# Nanobody substitutions against an Acidobacteriota DUF4160 domain-containing protein

Target sequence: MPTIWRSGGFRFVIWPDDHTPPHIHVVRGDRVVAVVNLAVDGHPISIRVNYGMKRQEMAFALAVVGENNDLFTREWVKIHGKW

Starting nanobody, numbered sequentially along the chain: QVQLVESGGGLVQAGGSLRLSCAASRSGSNIVAMGWYRQAPGKQRELVADILFVGNTKYADSVKGRFTIARDNAKNTAYLQMNSLKPEDTAVYYCNALSYKGGITELWGQGTQVTVSS

The two are predicted to dock like this:
Amino acid sequence: MPTIWRSGGFRFVIWPDDHTPPHIHVVRGDRVVAVVNLAVDGHPISIRVNYGMKRQEMAFALAVVGENNDLFTREWVKIHGKW
Amino acid sequence: QVQLVESGGGLVQAGGSLRLSCAASRSGSNIVAMGWYRQAPGKQRELVADILFVGNTKYADSVKGRFTIARDNAKNTAYLQMNSLKPEDTAVYYCNALSYKGGITELWGQGTQVTVSS
Repeated sequence: MPTIWRSGGFRFVIWPDDHTPPHIHVVRGDRVVAVVNLAVDGHPISIRVNYGMKRQEMAFALAVVGENNDLFTREWVKIHGKW
Repeated sequence: QVQLVESGGGLVQAGGSLRLSCAASRSGSNIVAMGWYRQAPGKQRELVADILFVGNTKYADSVKGRFTIARDNAKNTAYLQMNSLKPEDTAVYYCNALSYKGGITELWGQGTQVTVSS
């Protein structure tokens, strides 16, 4: 499972056989703890699901996705060929 | 260093309304969450309302439908509209924010007294 970024004890992961819309799995240890939709086509970053992260953890993950949205979008396209 | 400047609050009769404001002092700061906690006499501090920079909000059950949190990103300011106030809402209200610079730093305001009389 390719990790495209690591920060604050989290891994940010794109699944190779996943579907649009573009999104990031936020992983801690061996568990997905959130799914975050990337900002594309005028849609802002949004939480798809939070599997129990607290306020500070979710705020941190969202901040990391926001800071790296262009990189994460490029990695999505490399893996899936489109968005 | 980012500081939180609080305003609003005061004395109001039950059923009345108040609007609290909280502004982060530096426009260049990456404030990724803002909100209010409150502490009534003899009670622990509790979450009232929170808003993430992506717009997601969270409210304590006791204030849902009566309080609304909003954020003005251009001013780095959050607002708490408090309607249908009850004596049970009497507390010191503390603004809280999360600043991001490679990590999260939590910031607290000085607190604003809200008193709701019968």

All structures and binding outcomes here were predicted by computation, not measured.

## A33G and L52F

The nanobody's Ala33 (CDR1) grazed target Arg55, and its Leu52 (CDR2) only brushed target Ile47, Met58 and Leu62. With A33G and L52F, predicted engagement with the target intensified, and this candidate became the parent for further substitutions.

Gly33 still grazed Arg55, but Phe52 packed against target Ile47, Arg55, Met58, Ala59 and Leu62. Nanobody Glu106 also gained a salt bridge to Arg55 and a hydrogen bond to target Gln56. The ring plausibly filled a hydrophobic space better than leucine, although neither substitution was tested alone.

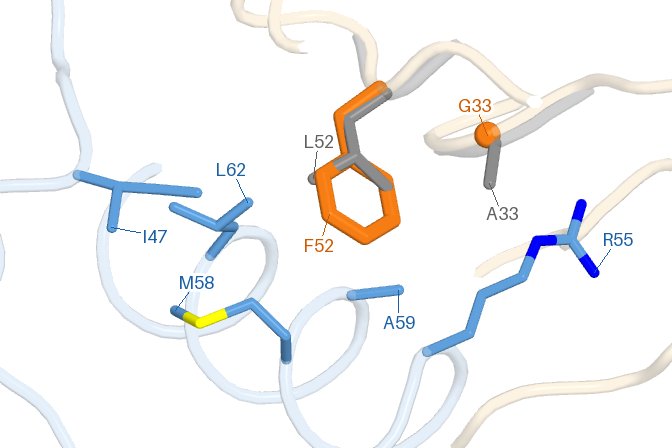
L52F and A33G beside target Ile47, Arg55, Met58, Ala59 and Leu62, with old side chains gray, new ones orange and target residues blue. Throughout, dashed lines are the polar contacts of just the one model drawn; the text follows the consensus of the predictions, so the two can differ.

## G35F and D50W

Gly35 (CDR1) lay at the edge of target Arg55, with which Asp50 (CDR2) formed a salt bridge. Relative to the parent, G35F and D50W greatly weakened the predicted association, and both were dropped.

The complex could not be modelled reliably. Two bulky rings may have crowded the arginine while removing a charge partner.

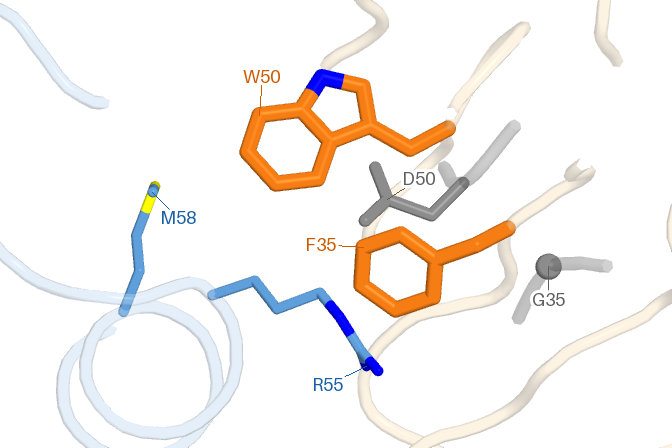
D50W and G35F near target Arg55 and Met58.

## V54T and Y100F

Val54 (CDR2) rested on target Ile45 and Leu62. Tyr100 (CDR3) lay against Phe60, Ala63 and Glu67 of the target helix, hydrogen-bonding to Glu67. Introduced together, V54T and Y100F tightened predicted binding, and this candidate became the parent.

Thr54 kept valine's contacts and added target Ser46, while nanobody Phe53 reached target Ile45. Phe100 stayed on Phe60 and Ala63 without the hydrogen bond. Threonine, shaped like valine but more polar, may have suited the edge of the target strand.

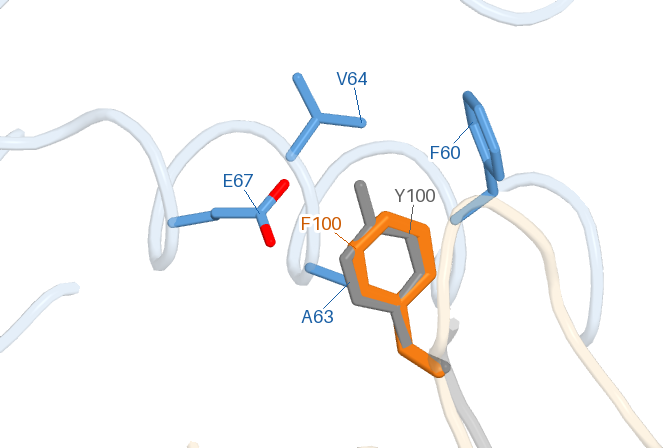
Y100F beside target Phe60, Ala63, Val64 and Glu67.

## N30R and G33N

In CDR1, Asn30 had no persistent target contact and Gly33 only skimmed target Arg55. The N30R/G33N candidate was predicted to engage the target more strongly, and it replaced the parent.

Arg30 reached target Gly66, and Asn33 both packed against Arg55 and hydrogen-bonded to it. These gains apparently outweighed some lost packing by nanobody Asp50, Phe52 and Ile104. Asparagine's small amide is a natural hydrogen-bond acceptor for arginine.

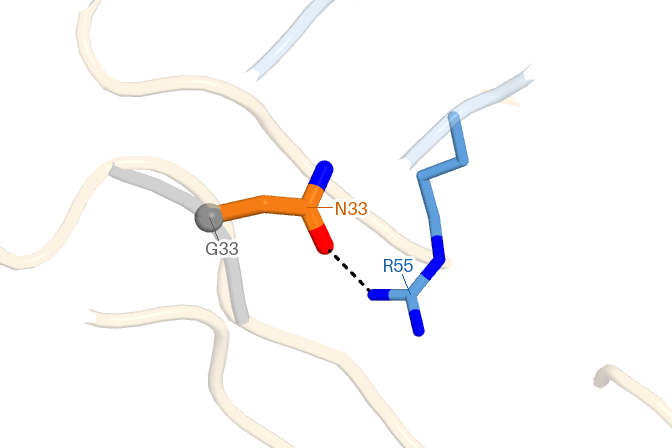
G33N next to target Arg55.

## N33W and F52M

Asn33 hydrogen-bonded to target Arg55, and Phe52 covered target Arg55, Met58, Ala59 and Leu62. Compared with the parent, N33W and F52M sharply weakened the modelled association and were discarded.

No dependable pose emerged. Tryptophan may have been too large beside Arg55, and flexible methionine a poor replacement for a flat ring.

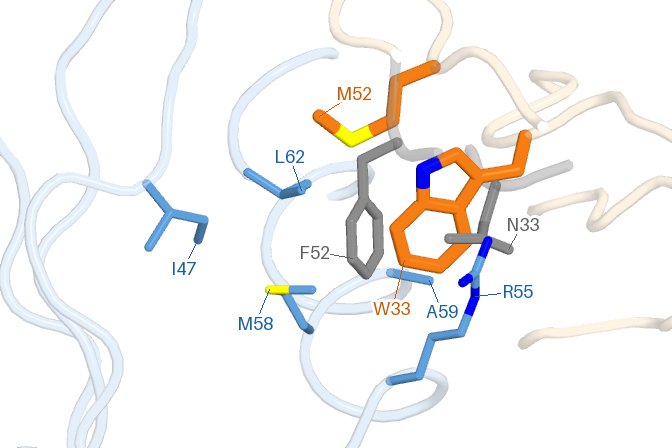
F52M and N33W with target Ile47, Arg55, Met58, Ala59 and Leu62.

## D50E and L98Y

Asp50 by now touched target Arg55 only lightly, while Leu98 (CDR3) leaned on target Arg55 and Gln56. Together, D50E and L98Y loosened predicted binding severely, so the parent stayed.

The candidate's placement was too uncertain to assign contacts. Both new side chains were longer and may have overfilled the space around Arg55.

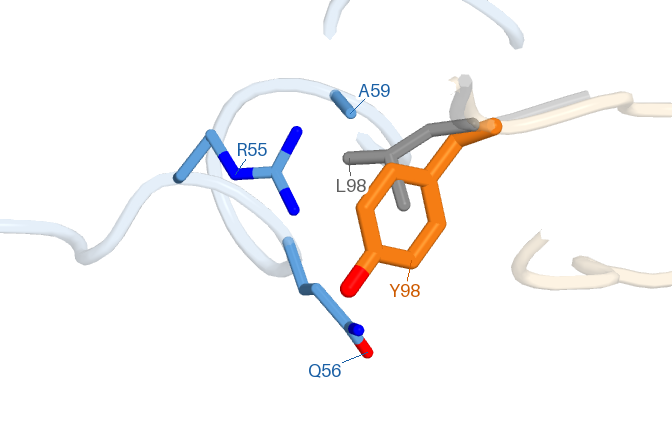
L98Y, overlaid on the parent's pose, with target Arg55, Gln56 and Ala59.

## F53K and G103A

Phe53 (CDR2) sat on target Ile45 and Leu62, and Gly103 (CDR3) brushed target Phe60. With F53K and G103A, predicted engagement faded markedly, and neither was kept.

Neither Lys53 nor Ala103 held a lasting contact, and nanobody Phe52 came off target Arg55. A charged lysine probably suited the hydrophobic patch poorly, though the alanine may also have disturbed CDR3.

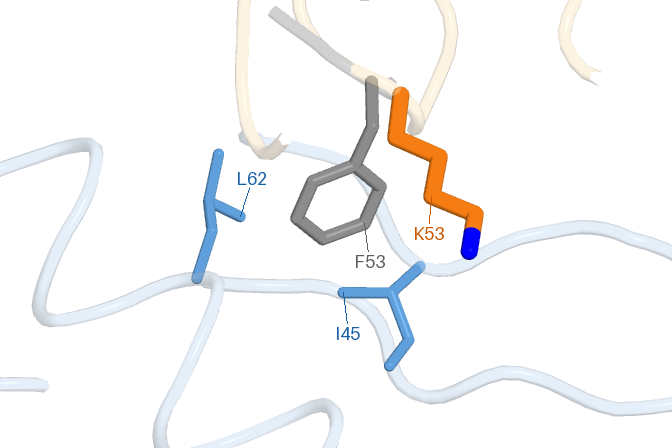
F53K beside target Ile45 and Leu62.

## D50E and E106L

Asp50 grazed target Arg55, and Glu106 (CDR3) formed a salt bridge with it. Against the parent, D50E and E106L gave a much weaker predicted association and were set aside.

There was no trustworthy model of the complex. Leucine could not pair with the arginine's charge, but D50E, shared with an earlier poor candidate, was also suspect.

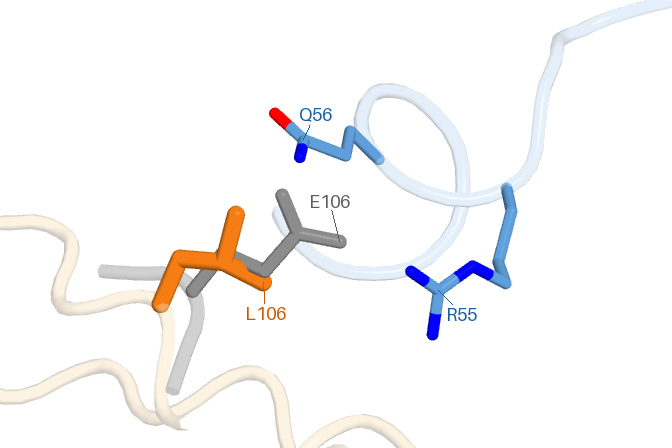
E106L, overlaid on the parent's pose, with target Arg55 and Gln56.

## V32T and D50E

Val32 (CDR1) packed against target Ala59, and Asp50 made slight contact with target Arg55. Built into the parent, V32T and D50E loosened modelled binding substantially and were not retained.

Thr32 lay on target Ala63 instead, which nanobody Arg30 and Phe53 also reached. Glu50 formed a salt bridge to Arg55, but nanobody Asn33 and framework Tyr37 lost their hydrogen bonds to that arginine. The longer acid may have disrupted the arrangement around it, which would fit all the D50E candidates, although each carried a second substitution.

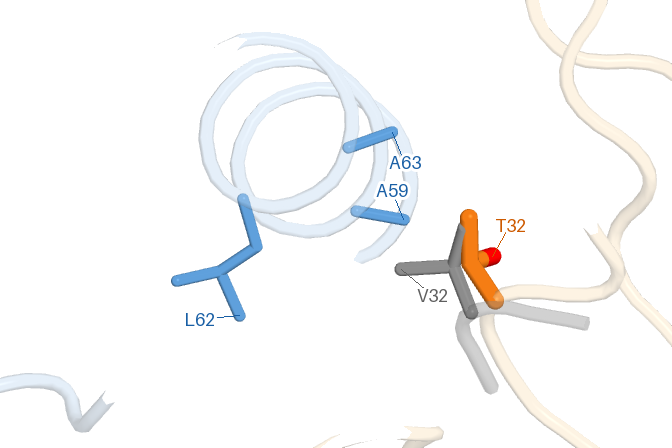
V32T with target Ala59, Leu62 and Ala63.

## G28N and F100Y

Gly28 (CDR1) had no regular target contact, and Phe100 lay along target Phe60, Ala63 and Glu67. The G28N/F100Y candidate's predicted engagement remained about steady, and the parent was kept.

Asn28 found no partner. Tyr100 preserved the packing and restored the hydrogen bond to Glu67, suggesting that the hydroxyl mattered little. This hinted that the earlier V54T/Y100F gain owed more to threonine.

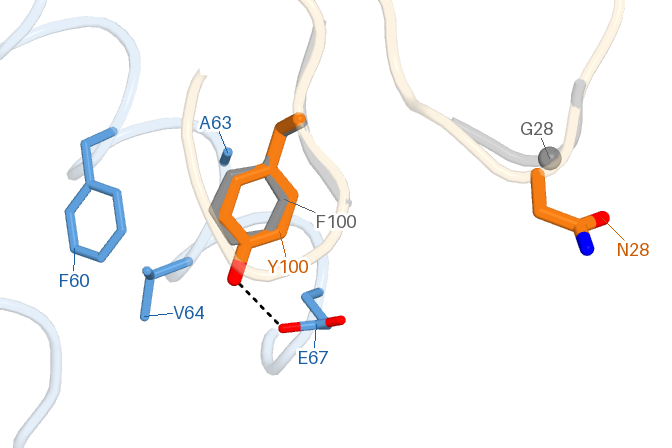
F100Y and G28N with target Phe60, Ala63, Val64 and Glu67.

## R30H and N33V

Arg30 touched target Gly66, and Asn33 hydrogen-bonded to target Arg55. Relative to the parent, R30H and N33V weakened the computed association considerably and were dropped.

His30 lost contact, and Val33 merely skimmed target Arg55 and Ala59. Nanobody Tyr37 and Phe52 also let go of Arg55, and Phe53 of target Ile45. Valine's side chain cannot hydrogen-bond, which may have unsettled the neighbouring contacts.

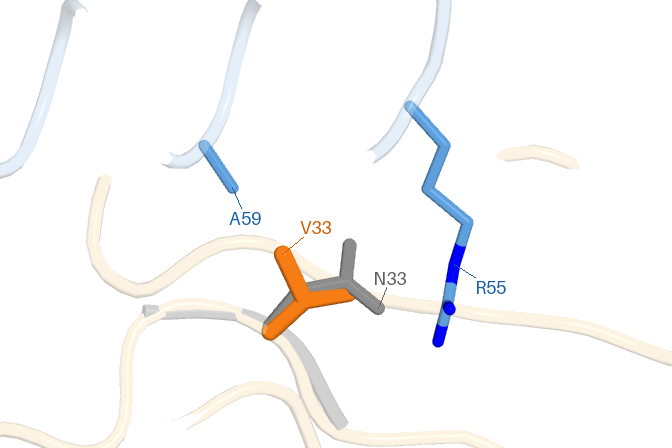
N33V near target Arg55 and Ala59.

## V32Q and N96W

Val32 rested on target Ala59, and Asn96 (CDR3) hydrogen-bonded to target Arg55. Placed in the parent, V32Q and N96W were predicted to loosen binding greatly, and both were rejected.

No reliable pose was obtained. Glutamine may have been too long for the close approach to the helix, and tryptophan replaced a small partner of Arg55 with a bulky ring.

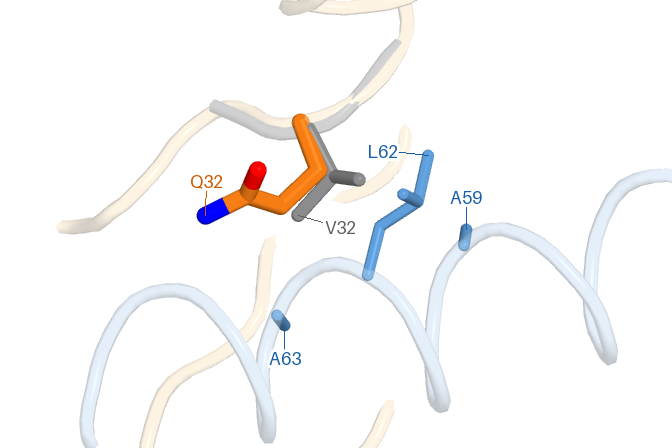
V32Q, overlaid on the parent's pose, with target Ala59, Leu62 and Ala63.

## R30K and F52R

Arg30 reached target Gly66, while Phe52 spanned target Arg55, Met58, Ala59 and Leu62. With R30K and F52R, predicted engagement fell steeply, leaving the parent in place.

The binding geometry was unresolved. R30K conserved the charge, so the likelier cause was F52R, which put a positive charge on a largely hydrophobic surface beside Arg55.

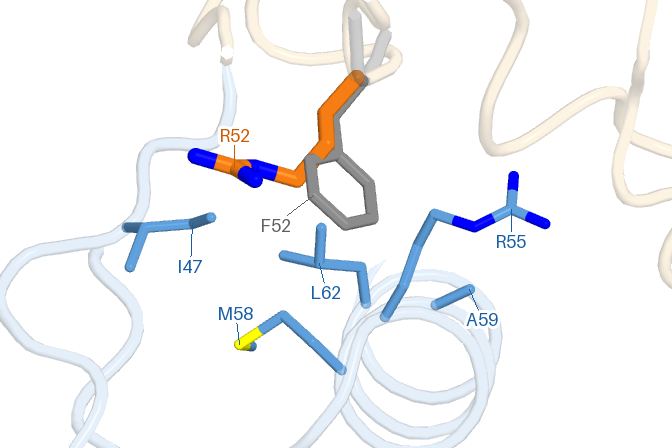
F52R, overlaid on the parent's pose, with target Ile47, Arg55, Met58, Ala59 and Leu62.

## L98N and E106R

Leu98 packed against target Arg55 and Gln56, and Glu106 paired with the charge of Arg55. Compared with the parent, L98N and E106R made the predicted association far weaker and were discarded.

The model did not settle on a credible complex. Arg106 probably repelled the target's arginine, while Asn98 offered less nonpolar surface than leucine.

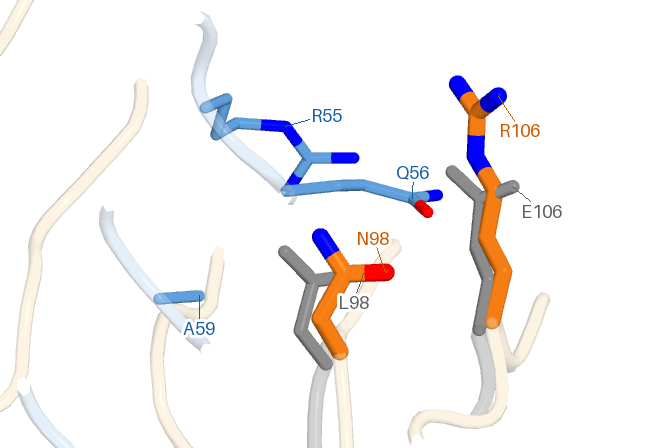
E106R and L98N, overlaid on the parent's pose, with target Arg55, Gln56 and Ala59.

## F53W and E106S

Phe53 covered target Ile45 and Leu62, and Glu106 held its salt bridge to target Arg55. Introduced together, F53W and E106S roughly preserved predicted binding, and the parent stayed.

Trp53 kept both contacts and added target Ala63, while Ser106 only brushed target Gln56. Nanobody Leu47 and Asp50 packed against Arg55 as Phe52 moved off it. Either the salt bridge was dispensable or the new packing offset its loss.

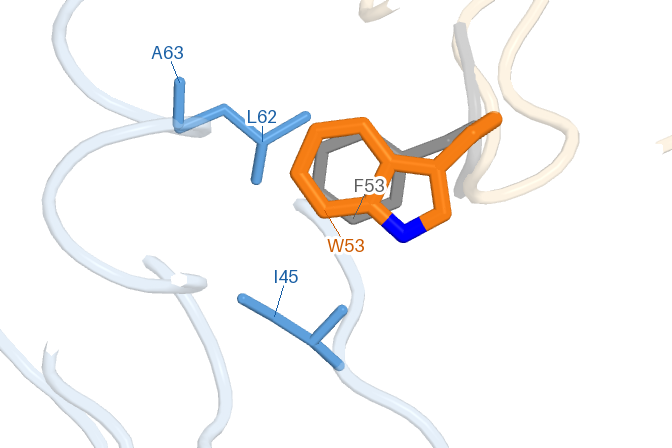
F53W beside target Ile45, Leu62 and Ala63.

## F52I and T54A

Phe52 lay across target Arg55, Met58, Ala59 and Leu62, and Thr54 touched target Ile45, Ser46 and Leu62. The F52I/T54A candidate was predicted to engage the target far less well and was dropped.

Ile52 reached only target Ile47 and Leu62, and Ala54 only Ile45. Nanobody Asn33 and Tyr37 lost their hydrogen bonds to Arg55. The smaller side chains probably left the site underfilled, despite some extra CDR3 packing.

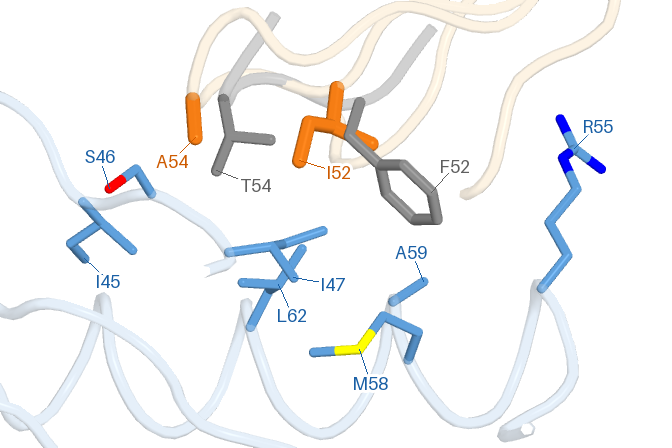
F52I and T54A with target Ile45, Ser46, Ile47, Arg55, Met58, Ala59 and Leu62.

## N33L and T54V

Asn33 hydrogen-bonded to target Arg55, and Thr54 sat against target Ile45, Ser46 and Leu62. Relative to the parent, N33L and T54V sharply weakened the predicted association, and neither was carried forward.

Leu33 hardly reached Arg55, and nanobody Tyr37 and Asn96 lost their hydrogen bonds to it as well. Val54 exchanged Ser46 for target Ile47. Valine had been tolerated there earlier, so the nonpolar leucine seemed the larger problem.

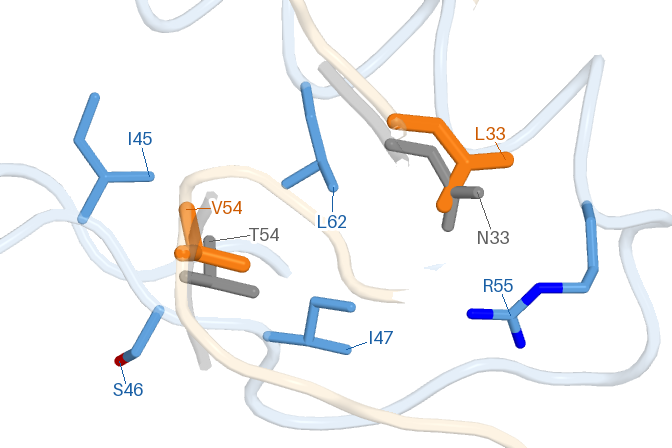
T54V and N33L with target Ile45, Ser46, Ile47, Arg55 and Leu62.

## Final design and the target's preferences

The best design was the N30R/G33N candidate, which differed from the start by N30R, A33N, L52F, V54T and Y100F. It was predicted to bind far better than the starting nanobody, with a confidently modelled interface.

Final sequence: QVQLVESGGGLVQAGGSLRLSCAASRSGSRIVNMGWYRQAPGKQRELVADIFFTGNTKYADSVKGRFTIARDNAKNTAYLQMNSLKPEDTAVYYCNALSFKGGITELWGQGTQVTVSS

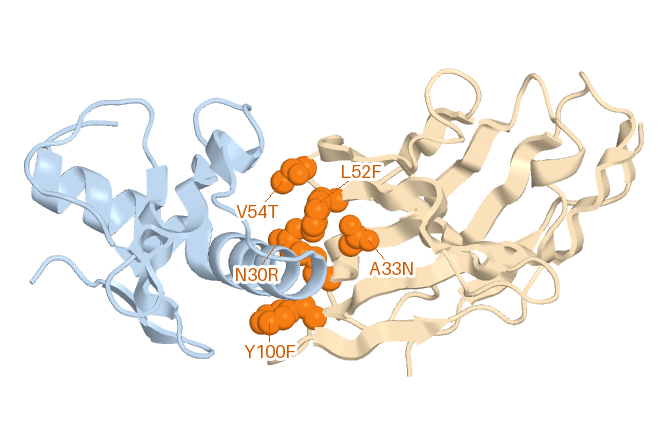
The final complex, with the target pale blue, the nanobody pale orange and the side chains that differ from the start as orange spheres.

The predictions favored surrounding target Arg55 with polar partners: hydrogen bonds from nanobody Asn33, Tyr37 and Asn96, a salt bridge from Glu106, and a short aspartate nearby at 50. Serine at 106 was tolerated alongside F53W.

Along the target helix and the adjoining Ile45 to Ile47, they favored aromatic packing: phenylalanine at nanobody position 52, phenylalanine or tryptophan at 53, and phenylalanine or tyrosine at 100. Arg30, Val32, Thr54, Asn56, Leu98 and Ile104 completed the nanobody's side of the interface.

The predictions disfavored added bulk around target Arg55, large nonpolar residues at nanobody position 33, glutamate at 50, non-aromatic residues at 52, and positive charge at 52, 53 or 106. Because substitutions always came in pairs, each single-position preference remained an inference.